An isoleucine on a helix, with threonines to one side and a lysine a turn away on the other, gives this site its hydrophobic centre. The target is a transcriptional regulator from Actinomycetes, and the site also takes in a glutamate-bearing stretch near its N-terminus. The binder is a 125-residue nanobody, numbered sequentially rather than by an antibody scheme.

Target sequence: MRRLGELEAEIMDCLWKWGRPATVREVVDDINAHRPAAYTTVMTVATILYNKGWLTREKQGQAWLYTPVRSREAYSAALMEDALAASEDRSAALVHFVEGMTDDEVSALREALRSTGRGL

Starting design: DVQLVESGGGLVNPGGSLRLSCAASGRISDDDIIGWFRQAPGKEREFVVAIIGDLALQDAVSLEGRFTISRDNAKNTVYLQINSLRPEDTAVYYCASLSYEGDAGFPVPEKYDYWGQGTLVTVSS

Backbone model:
Amino acid sequence: MRRLGELEAEIMDCLWKWGRPATVREVVDDINAHRPAAYTTVMTVATILYNKGWLTREKQGQAWLYTPVRSREAYSAALMEDALAASEDRSAALVHFVEGMTDDEVSALREALRSTGRGL
Amino acid sequence: DVQLVESGGGLVNPGGSLRLSCAASGRISDDDIIGWFRQAPGKEREFVVAIIGDLALQDAVSLEGRFTISRDNAKNTVYLQINSLRPEDTAVYYCASLSYEGDAGFPVPEKYDYWGQGTLVTVSS
């Protein structure tokens, strides 16, 4: 999965944190709380994200409402898969990854393996 | 390394139309932005319109639909259709390419990696 660019990531972060469909105006207002961003610029990048399959949209009144196709966690998992695929020794990479985990993360991993049946 | 060659410029009467071509030496990917810029005498290079895949990328100064961009993948060429030409449209028109990496750099000429030589459009008075 392709890594998000800077403005793409800001747009996706807005949409992921809200967890609901949103307009470009709402995204622009949120970004502008931290730095200047033009409406037309954000609209353009959101349209590119839609055309590339990162967002769906539907008309509500006179505005488009955008929704991410994937959750933040699904995107993170795809990046992790890509990073692992680039490794010469995937088993060694996984060992290093697990060694860096917190106890809470290790517990979550054990539960994920148990619940999906992959650890048993 | 992409080579870009513009063509189709010339002298036209006000109200006329021209179609400019930007032929690329290599394949234009769906992640390549091809932008058109223009430079009138004594002025800075000005963004006109750009395209990524089949999506036109416009800025607030894209001049209200008189400029239409399109792409022919079979010919590896991007076109700029200019309608209702006015004397103030007189300029050298450049195409340029930029790899899209998820930001809004497409109106900024300094962001573009490869440039054509330009083609002159003159609108008579």
């Amino acid at each position: 999965m392709r890594r998000l660019g800077e403005l793409e990531a800001e747009i996706m972060d807005c949409l992921w944190k809200w967890g609901r469909p949103a307009t470009v105006r709402e995204v622009v207002d949120d970004i502008n709380a931290h730095r200047p961003a033009a409406y037309t610029t954000v609209m353009t990048v959101a349209t590119i994200l839609y055309n590339k399959g990162w967002l769906t949209r539907e008309k509500q009144g006179q505005a488009w409402l955008y929704t991410p196709v994937r959750s933040r966690e699904a995107y993170s998992a795809a990046l992790m898969e890509d990073a692992l695929a680039a490794s010469e020794d995937r088993s060694a990479a996984l060992v290093h990854f697990v060694e860096g985990m917190t106890d809470d993360e290790v517990s979550a991993l054990r539960e994920a393996l148990r619940s999906t049946g992959r650890g048993l | 390394d992409v080579q870009l060659v513009e063509s189709g410029g010339g002298l036209v009467n006000p109200g006329g139309s021209l179609r400019l071509s930007c032929a690329a030496s290599g394949r234009i990917s769906d992640d390549d932005i091809i932008g058109w810029f223009r430079q009138a005498p004594g002025k800075e290079r000005e963004f006109v319109v750009a395209i990524i895949g089949d999506l036109a990328l416009q800025d607030a100064v894209s001049l209200e639909g008189r400029f239409t961009i399109s792409r022919d993948n079979a010919k590896n060429t991007v076109y700029l259709q200019i309608n209702s030409l006015r004397p103030e449209d007189t300029a050298v028109y450049y195409c340029a390419s930029l790899s899209y990496e998820g930001d809004a750099g497409f109106p900024v000429p300094e962001k573009y990696d490869y440039w054509g030589q330009g083609t002159l459009v003159t609108v008579s008075s």

All structures and outcomes here are computed rather than measured, and reflect how a model rates each variant's interface.

At the start, the binder's CDR2 covers the target helix: Ile52 rests on Ile48, Leu55 on Thr47 and Ile48, and Leu57 on Thr44 and Ile48. In CDR3, Tyr100 lies against target Ile48 and Glu8 and hydrogen-bonds to the latter, Gly102 makes backbone hydrogen bonds with target Leu7 and Glu8, and Ala104 and Phe106 meet target Thr41 and Thr44 respectively. CDR1's Asp31 forms a salt bridge with target Lys52. Each step changes the best binder so far, the incumbent.

Step 1 makes Asp30→Gly + Asp59→Glu + Gly102→Glu, and the predicted effect on binding is strongly negative. The two aspartates only graze target Lys52 and Thr40, whereas Gly102 bonds to the target's main chain. The variant cannot be placed reliably, but a glutamate at 102 plausibly crowds that pairing and brings negative charge toward target Glu6 and Glu8.

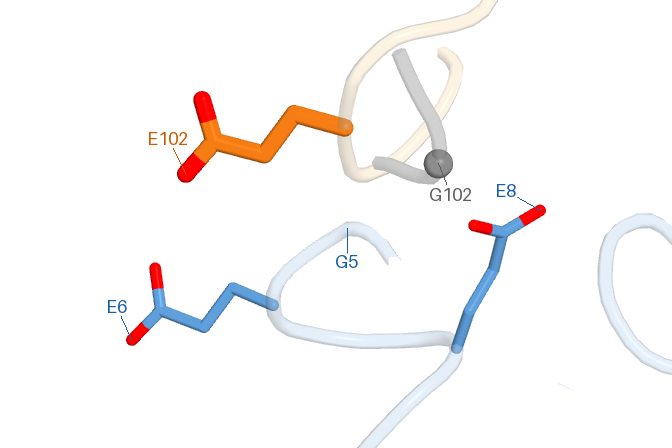
Gly102→Glu near Gly5, Glu6 and Glu8, with the old residue gray, the new one orange and the target's residues blue. Each close-up shows one of several predicted models, with close polar atoms joined by dashes; the discussion ignores those that don't recur across predictions.

In step 2, the model reckons the Leu55→Tyr + Leu57→Ala + Phe106→Tyr variant a far weaker binder than the incumbent. The original side chains cover target Thr44, Thr47 and Ile48. Enlarging one, shortening another and adding a hydroxyl to the third may spoil that fit, though no dependable pose shows how.

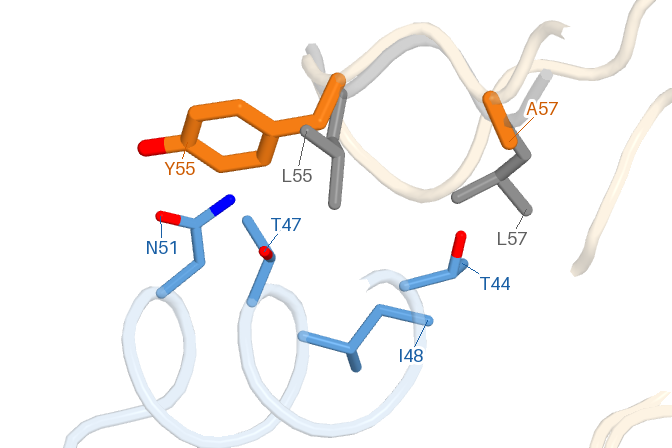
Leu55→Tyr + Leu57→Ala, laid onto the earlier pose, with target Thr44, Thr47, Ile48 and Asn51.

If Ile52→Met + Ala104→Gly is made, as in step 3, binding is predicted to be better. The flexible methionine keeps the contact with target Ile48, while Gly104 gives up alanine's packing and only brushes target Leu7 and Thr41. Binder Phe106 now reaches Thr41, and Gly102 adds a backbone bond to target Glu6. Losing the methyl may let CDR3 settle closer, but neither change is tested alone. Both are carried forward.

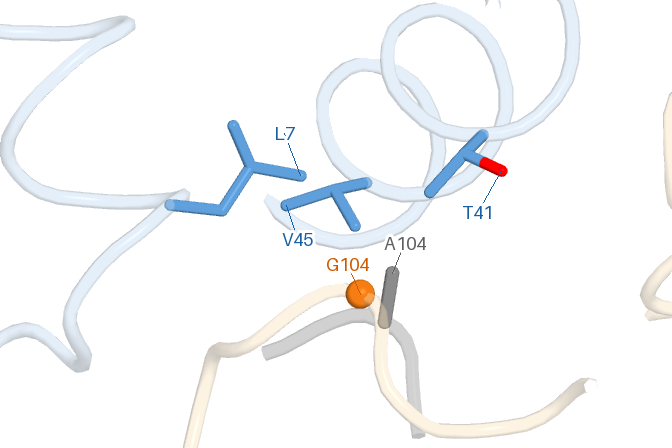
Ala104→Gly with target Leu7, Thr41 and Val45.

Step 4 puts Gln58→His + Glu101→Arg + Val108→Tyr in the binder: expected to bind better than the incumbent. Position 58 still skims target Thr40 and Thr44, and 108 has no lasting contact either way. Glu101 grazes target Arg2, Gly5 and Glu6, and Arg101 only Gly5, while binder Tyr100 gains packing on target Lys52. Reversing a negative charge near the target's glutamates may help, but the direct contacts explain little. All three changes join the incumbent.

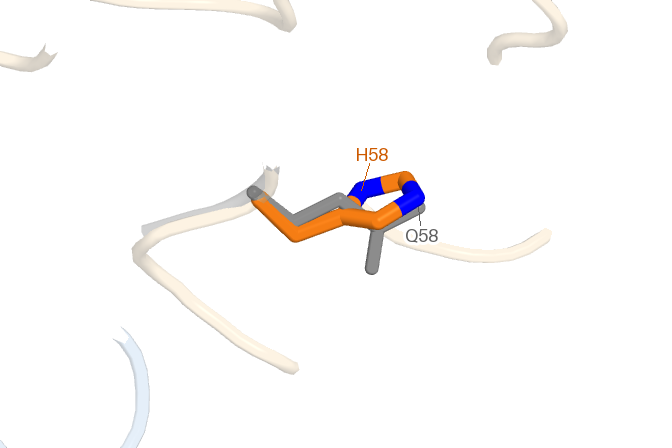
Gln58→His, with no target residue close enough to draw.

The computed effect of step 5, Leu57→Phe + Phe106→Ser, on binding is strongly negative. Phe57 meets target Thr44 as the leucine does, but Ser106 loses the ring's hold on target Thr41 and Thr44. Uncovering those threonines, whose methyl groups suit a nonpolar partner, is the likelier cause.

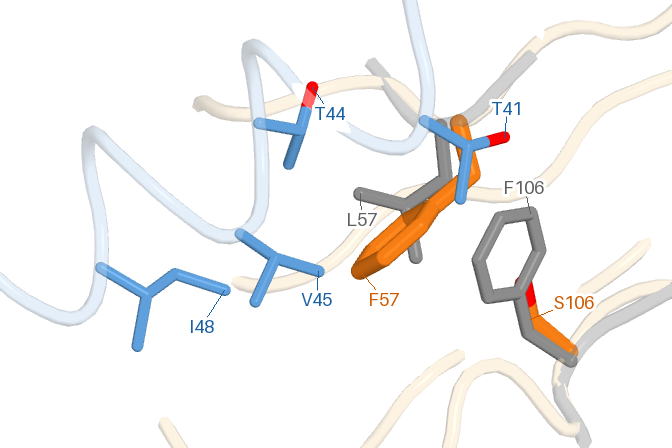
Leu57→Phe + Phe106→Ser, the old binder laid onto the new pose, with target Thr41, Thr44, Val45 and Ile48.

By the model's reckoning, step 6's Tyr100→Phe + Arg101→Lys variant is a much weaker binder. Phe100 still lies against target Glu8 and Ile48, but has no hydroxyl to bond to Glu8 and no longer packs on Lys52. Lys101 stays peripheral, and binder Gly102 loses its bond to target Glu6. The missing hydroxyl is the natural suspect, although the lysine may contribute.

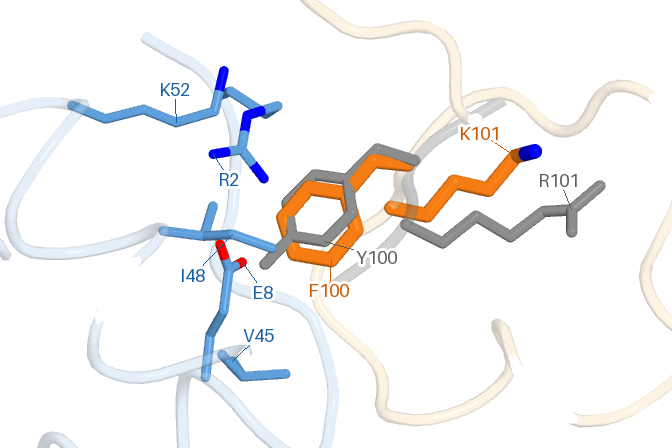
Tyr100→Phe + Arg101→Lys with target Arg2, Glu8, Val45, Ile48 and Lys52.

If step 7's Arg101→Thr + Gly104→Tyr is made, binding is expected to be far poorer. Position 101 remains marginal, while Tyr104 packs against target Thr41, Thr44 and Val45, where glycine makes little contact. Binder Asp103 gains a bond to the target's Glu6 backbone, but Gly102 loses its bonds to Glu6 and Leu7, and binder Leu57 slides from Thr44 to Ile48. The ring seems to buy its packing by displacing the loop.

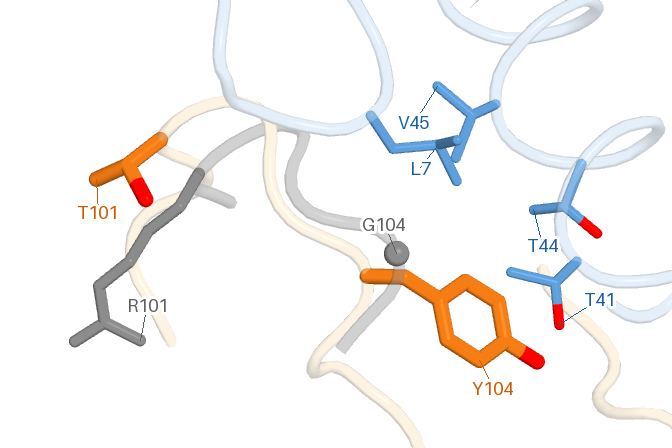
Gly104→Tyr + Arg101→Thr with target Leu7, Thr41, Thr44 and Val45.

Step 8 brings Asp59→Asn + Tyr100→Gln + Gly102→Thr: predicted to be a far poorer binder than the incumbent. No trustworthy pose emerges. Asp59 has little contact to lose, but glutamine removes the ring spanning target Glu8, Ile48 and Lys52, and a branched threonine may obstruct the backbone pairing at 102.

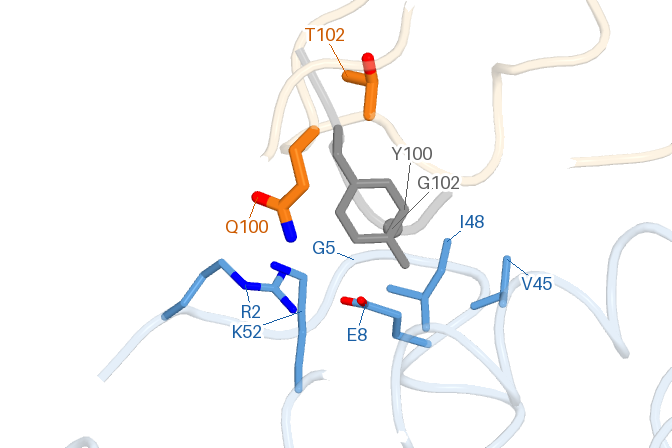
Tyr100→Gln + Gly102→Thr, laid onto the earlier pose, with target residues including Gly5, Glu8, Ile48 and Lys52.

In step 9, the modelled effect of Leu57→Pro + Gly102→Leu + Phe106→Val on binding is negative. The nanobody docks differently. Leu102 trades the bonds to target Glu6, Leu7 and Glu8 for one to Gly5, and lies against target Lys52 and Trp54. Val106 moves from the threonines to target Val45 and Ile48, and Pro57 touches Met43 as well as Thr44. These new contacts apparently fail to repay the lost arrangement.

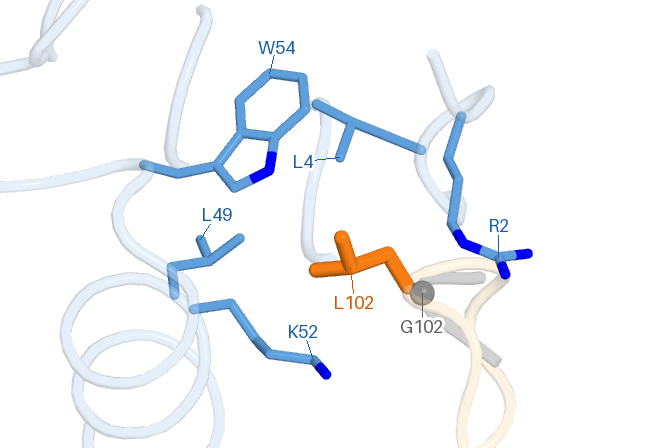
Gly102→Leu, the old binder laid onto the new pose, with target Arg2, Leu4, Leu49, Lys52 and Trp54.

The model rates step 10's Leu55→Phe + Phe106→Leu variant a far weaker binder. Phe55 keeps target Ile48 but exchanges Thr47 for Asn51, and Leu106 keeps target Thr44 but loses Thr41. Binder Tyr100 comes off Lys52, Gly102 loses its bond to Glu6, and Asp103, though bonded to the target's Leu7 backbone, sits near the like charge of Glu6. Both replacements are hydrophobic, which suggests that shape matters too.

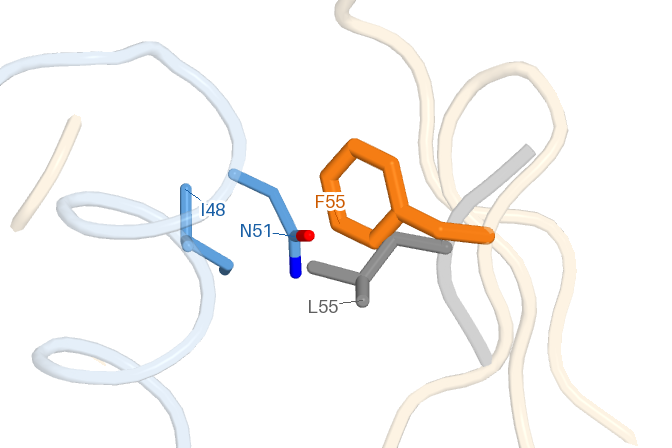
Leu55→Phe, the old binder laid onto the new pose, with target Ile48 and Asn51.

If Asp59→Tyr + Gly102→Ser + Phe106→Ser is made, in step 11, predicted binding is much poorer. The model finds no convincing placement. Serine at 106 again removes the ring that covers target Thr41 and Thr44, so this result cannot show whether a small side chain at 102, or a large one at 59, is tolerable alone.

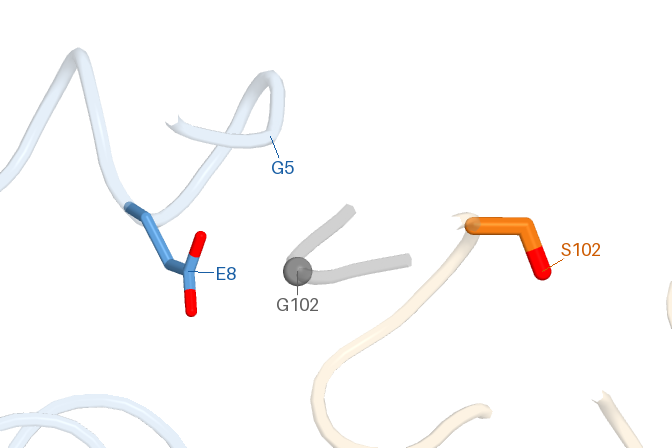
Gly102→Ser, laid onto the earlier pose, with target Gly5 and Glu8.

Step 12 sets Arg101→Thr + Gly102→Lys in the binder: expected to bind far more poorly. Thr101 picks up a backbone bond to target Glu6, but Lys102 merely grazes that residue and keeps none of glycine's bonds. Binder Tyr100 leaves Glu8 and Leu55 leaves Thr47, while His58 and Asp59 gain hydrogen bonds to target Thr44 and Thr40. A complementary charge appears to be no substitute for close backbone approach.

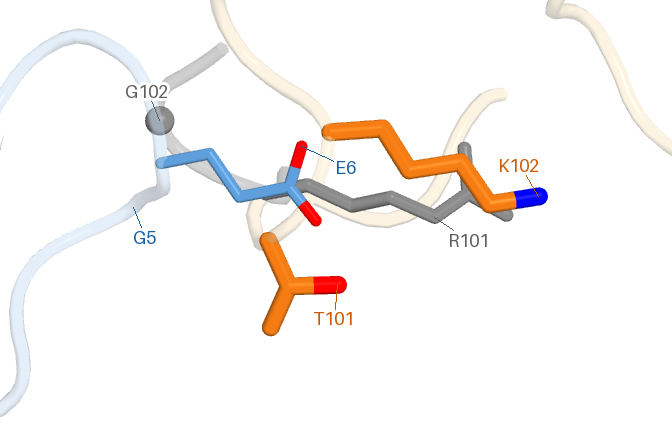
Gly102→Lys + Arg101→Thr, the old binder laid onto the new pose, with target Gly5 and Glu6.

For step 13, Asp59→Tyr + Tyr100→Phe + Arg101→Ile, the predicted effect on binding is strongly negative. The pose is too uncertain to read. Asp59 and Arg101 hardly touch the target in the incumbent, so losing Tyr100's hydrogen bond to target Glu8 is a plausible cause, as in step 6.

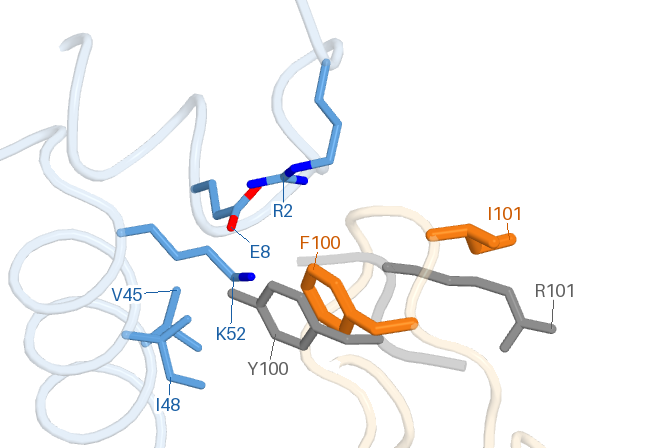
Tyr100→Phe + Arg101→Ile, laid onto the earlier pose, with target Arg2, Glu8, Val45, Ile48 and Lys52.

As modelled, step 14's Tyr100→Leu + Asp103→Glu variant is a much weaker binder. Leucine offers neither the flat ring nor the hydroxyl that tyrosine presents to target Glu8, and glutamate lengthens an acidic side chain at the edge of target Glu6 and Leu7. Either could hurt, and there is no reliable pose to consult.

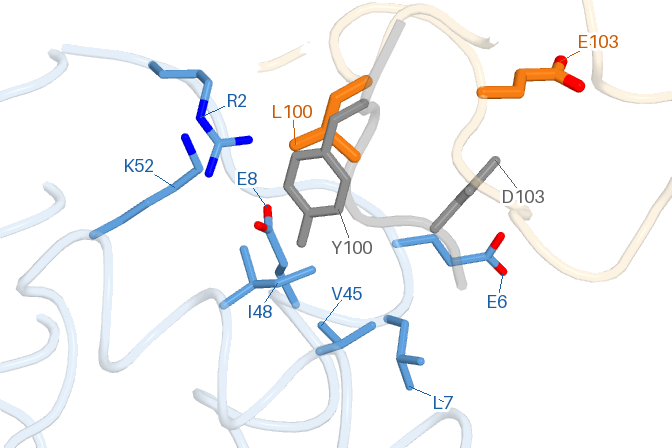
Tyr100→Leu + Asp103→Glu, laid onto the earlier pose, with target residues including Glu6, Leu7, Glu8 and Ile48.

If step 15's Asp31→Met + Leu55→Glu + Arg101→Lys is made, binding is expected to be far poorer. Met31 rests on target Arg2, forfeiting the salt bridge to Lys52, which binder Tyr100 also leaves. Glu55 hydrogen-bonds to target Asn51 instead of covering Thr47 and Ile48, and Lys101 stays marginal. Losing both a charge pair and nonpolar packing probably outweighs the new contacts.

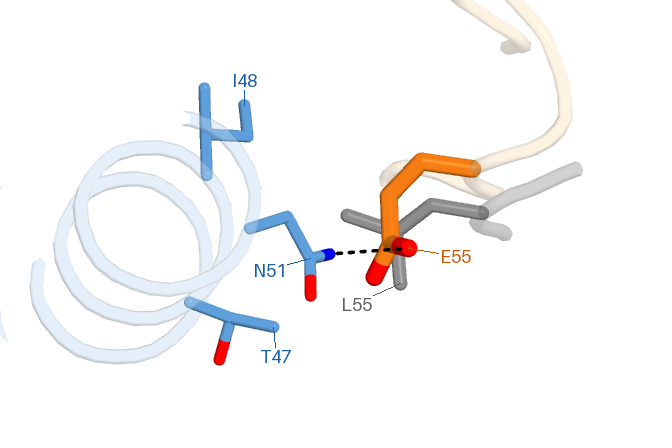
Leu55→Glu with target Thr47, Ile48 and Asn51.

Step 16 brings Leu55→Val + Asp59→Ser + Gly102→Gln: predicted to be a much poorer binder than the incumbent. The pose shifts, and Val55 leaves target Thr47 to lie on Ile48, Asn51 and Lys52. Neither Ser59 nor Gln102 holds a contact. Binder Asp103 bonds to the backbone of target Glu6 and Leu7, but Asp31's salt bridge and Tyr100's grip on Glu8 are gone. Disturbing the pairing at 102 may unseat these other anchors too.

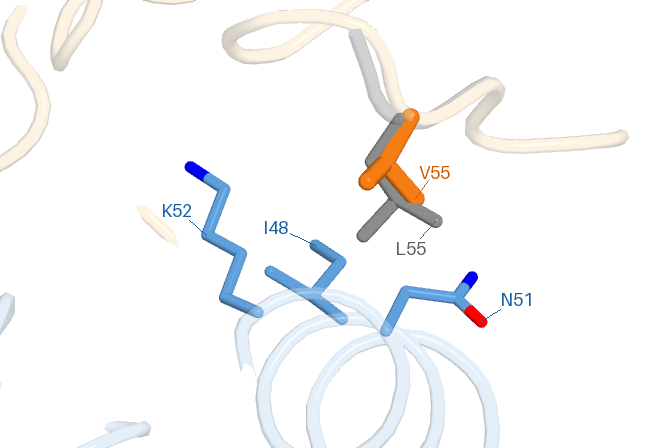
Leu55→Val, the old binder laid onto the new pose, with target Ile48, Asn51 and Lys52.

The best design is the incumbent from step 4, carrying Ile52→Met + Gln58→His + Glu101→Arg + Ala104→Gly + Val108→Tyr. It is predicted to bind far better than the start, with moderate confidence in the modelled interface.

Final design: DVQLVESGGGLVNPGGSLRLSCAASGRISDDDIIGWFRQAPGKEREFVVAIMGDLALHDAVSLEGRFTISRDNAKNTVYLQINSLRPEDTAVYYCASLSYRGDGGFPYPEKYDYWGQGTLVTVSS

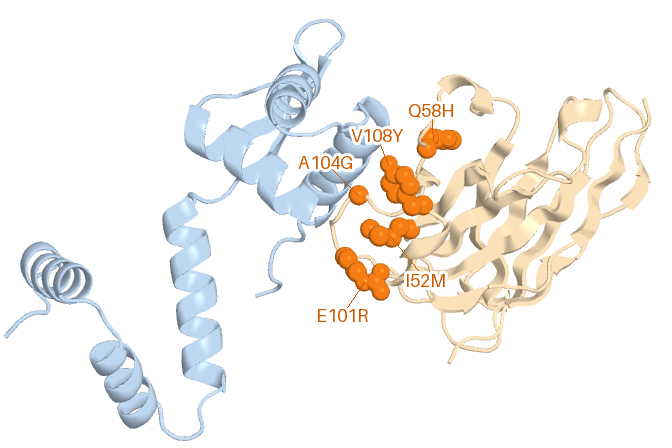
The final complex, with the target pale blue, the binder pale orange and side chains that differ from the start as orange spheres.

The predictions favor a binder that pairs with the backbone of target Glu6, Leu7 and Glu8 while covering the helix around Ile48. In CDR3, that means glycine at 102 for close approach, little bulk at 104, tyrosine at 100 for both ring and hydroxyl, and phenylalanine at 106 over target Thr41 and Thr44. In CDR2, they favor methionine at 52 and leucines at 55 and 57 against the helix, and in CDR1 an aspartate at 31 facing target Lys52. Arginine at 101 belongs to the best design but makes little contact.

Because every step combines changes, these preferences are inferences. The things to avoid appear to be any side chain at 102, a large ring at 104, loss of the hydroxyl at 100 or the ring at 106, and reshaped or charged residues at 55, even where they offer new contacts.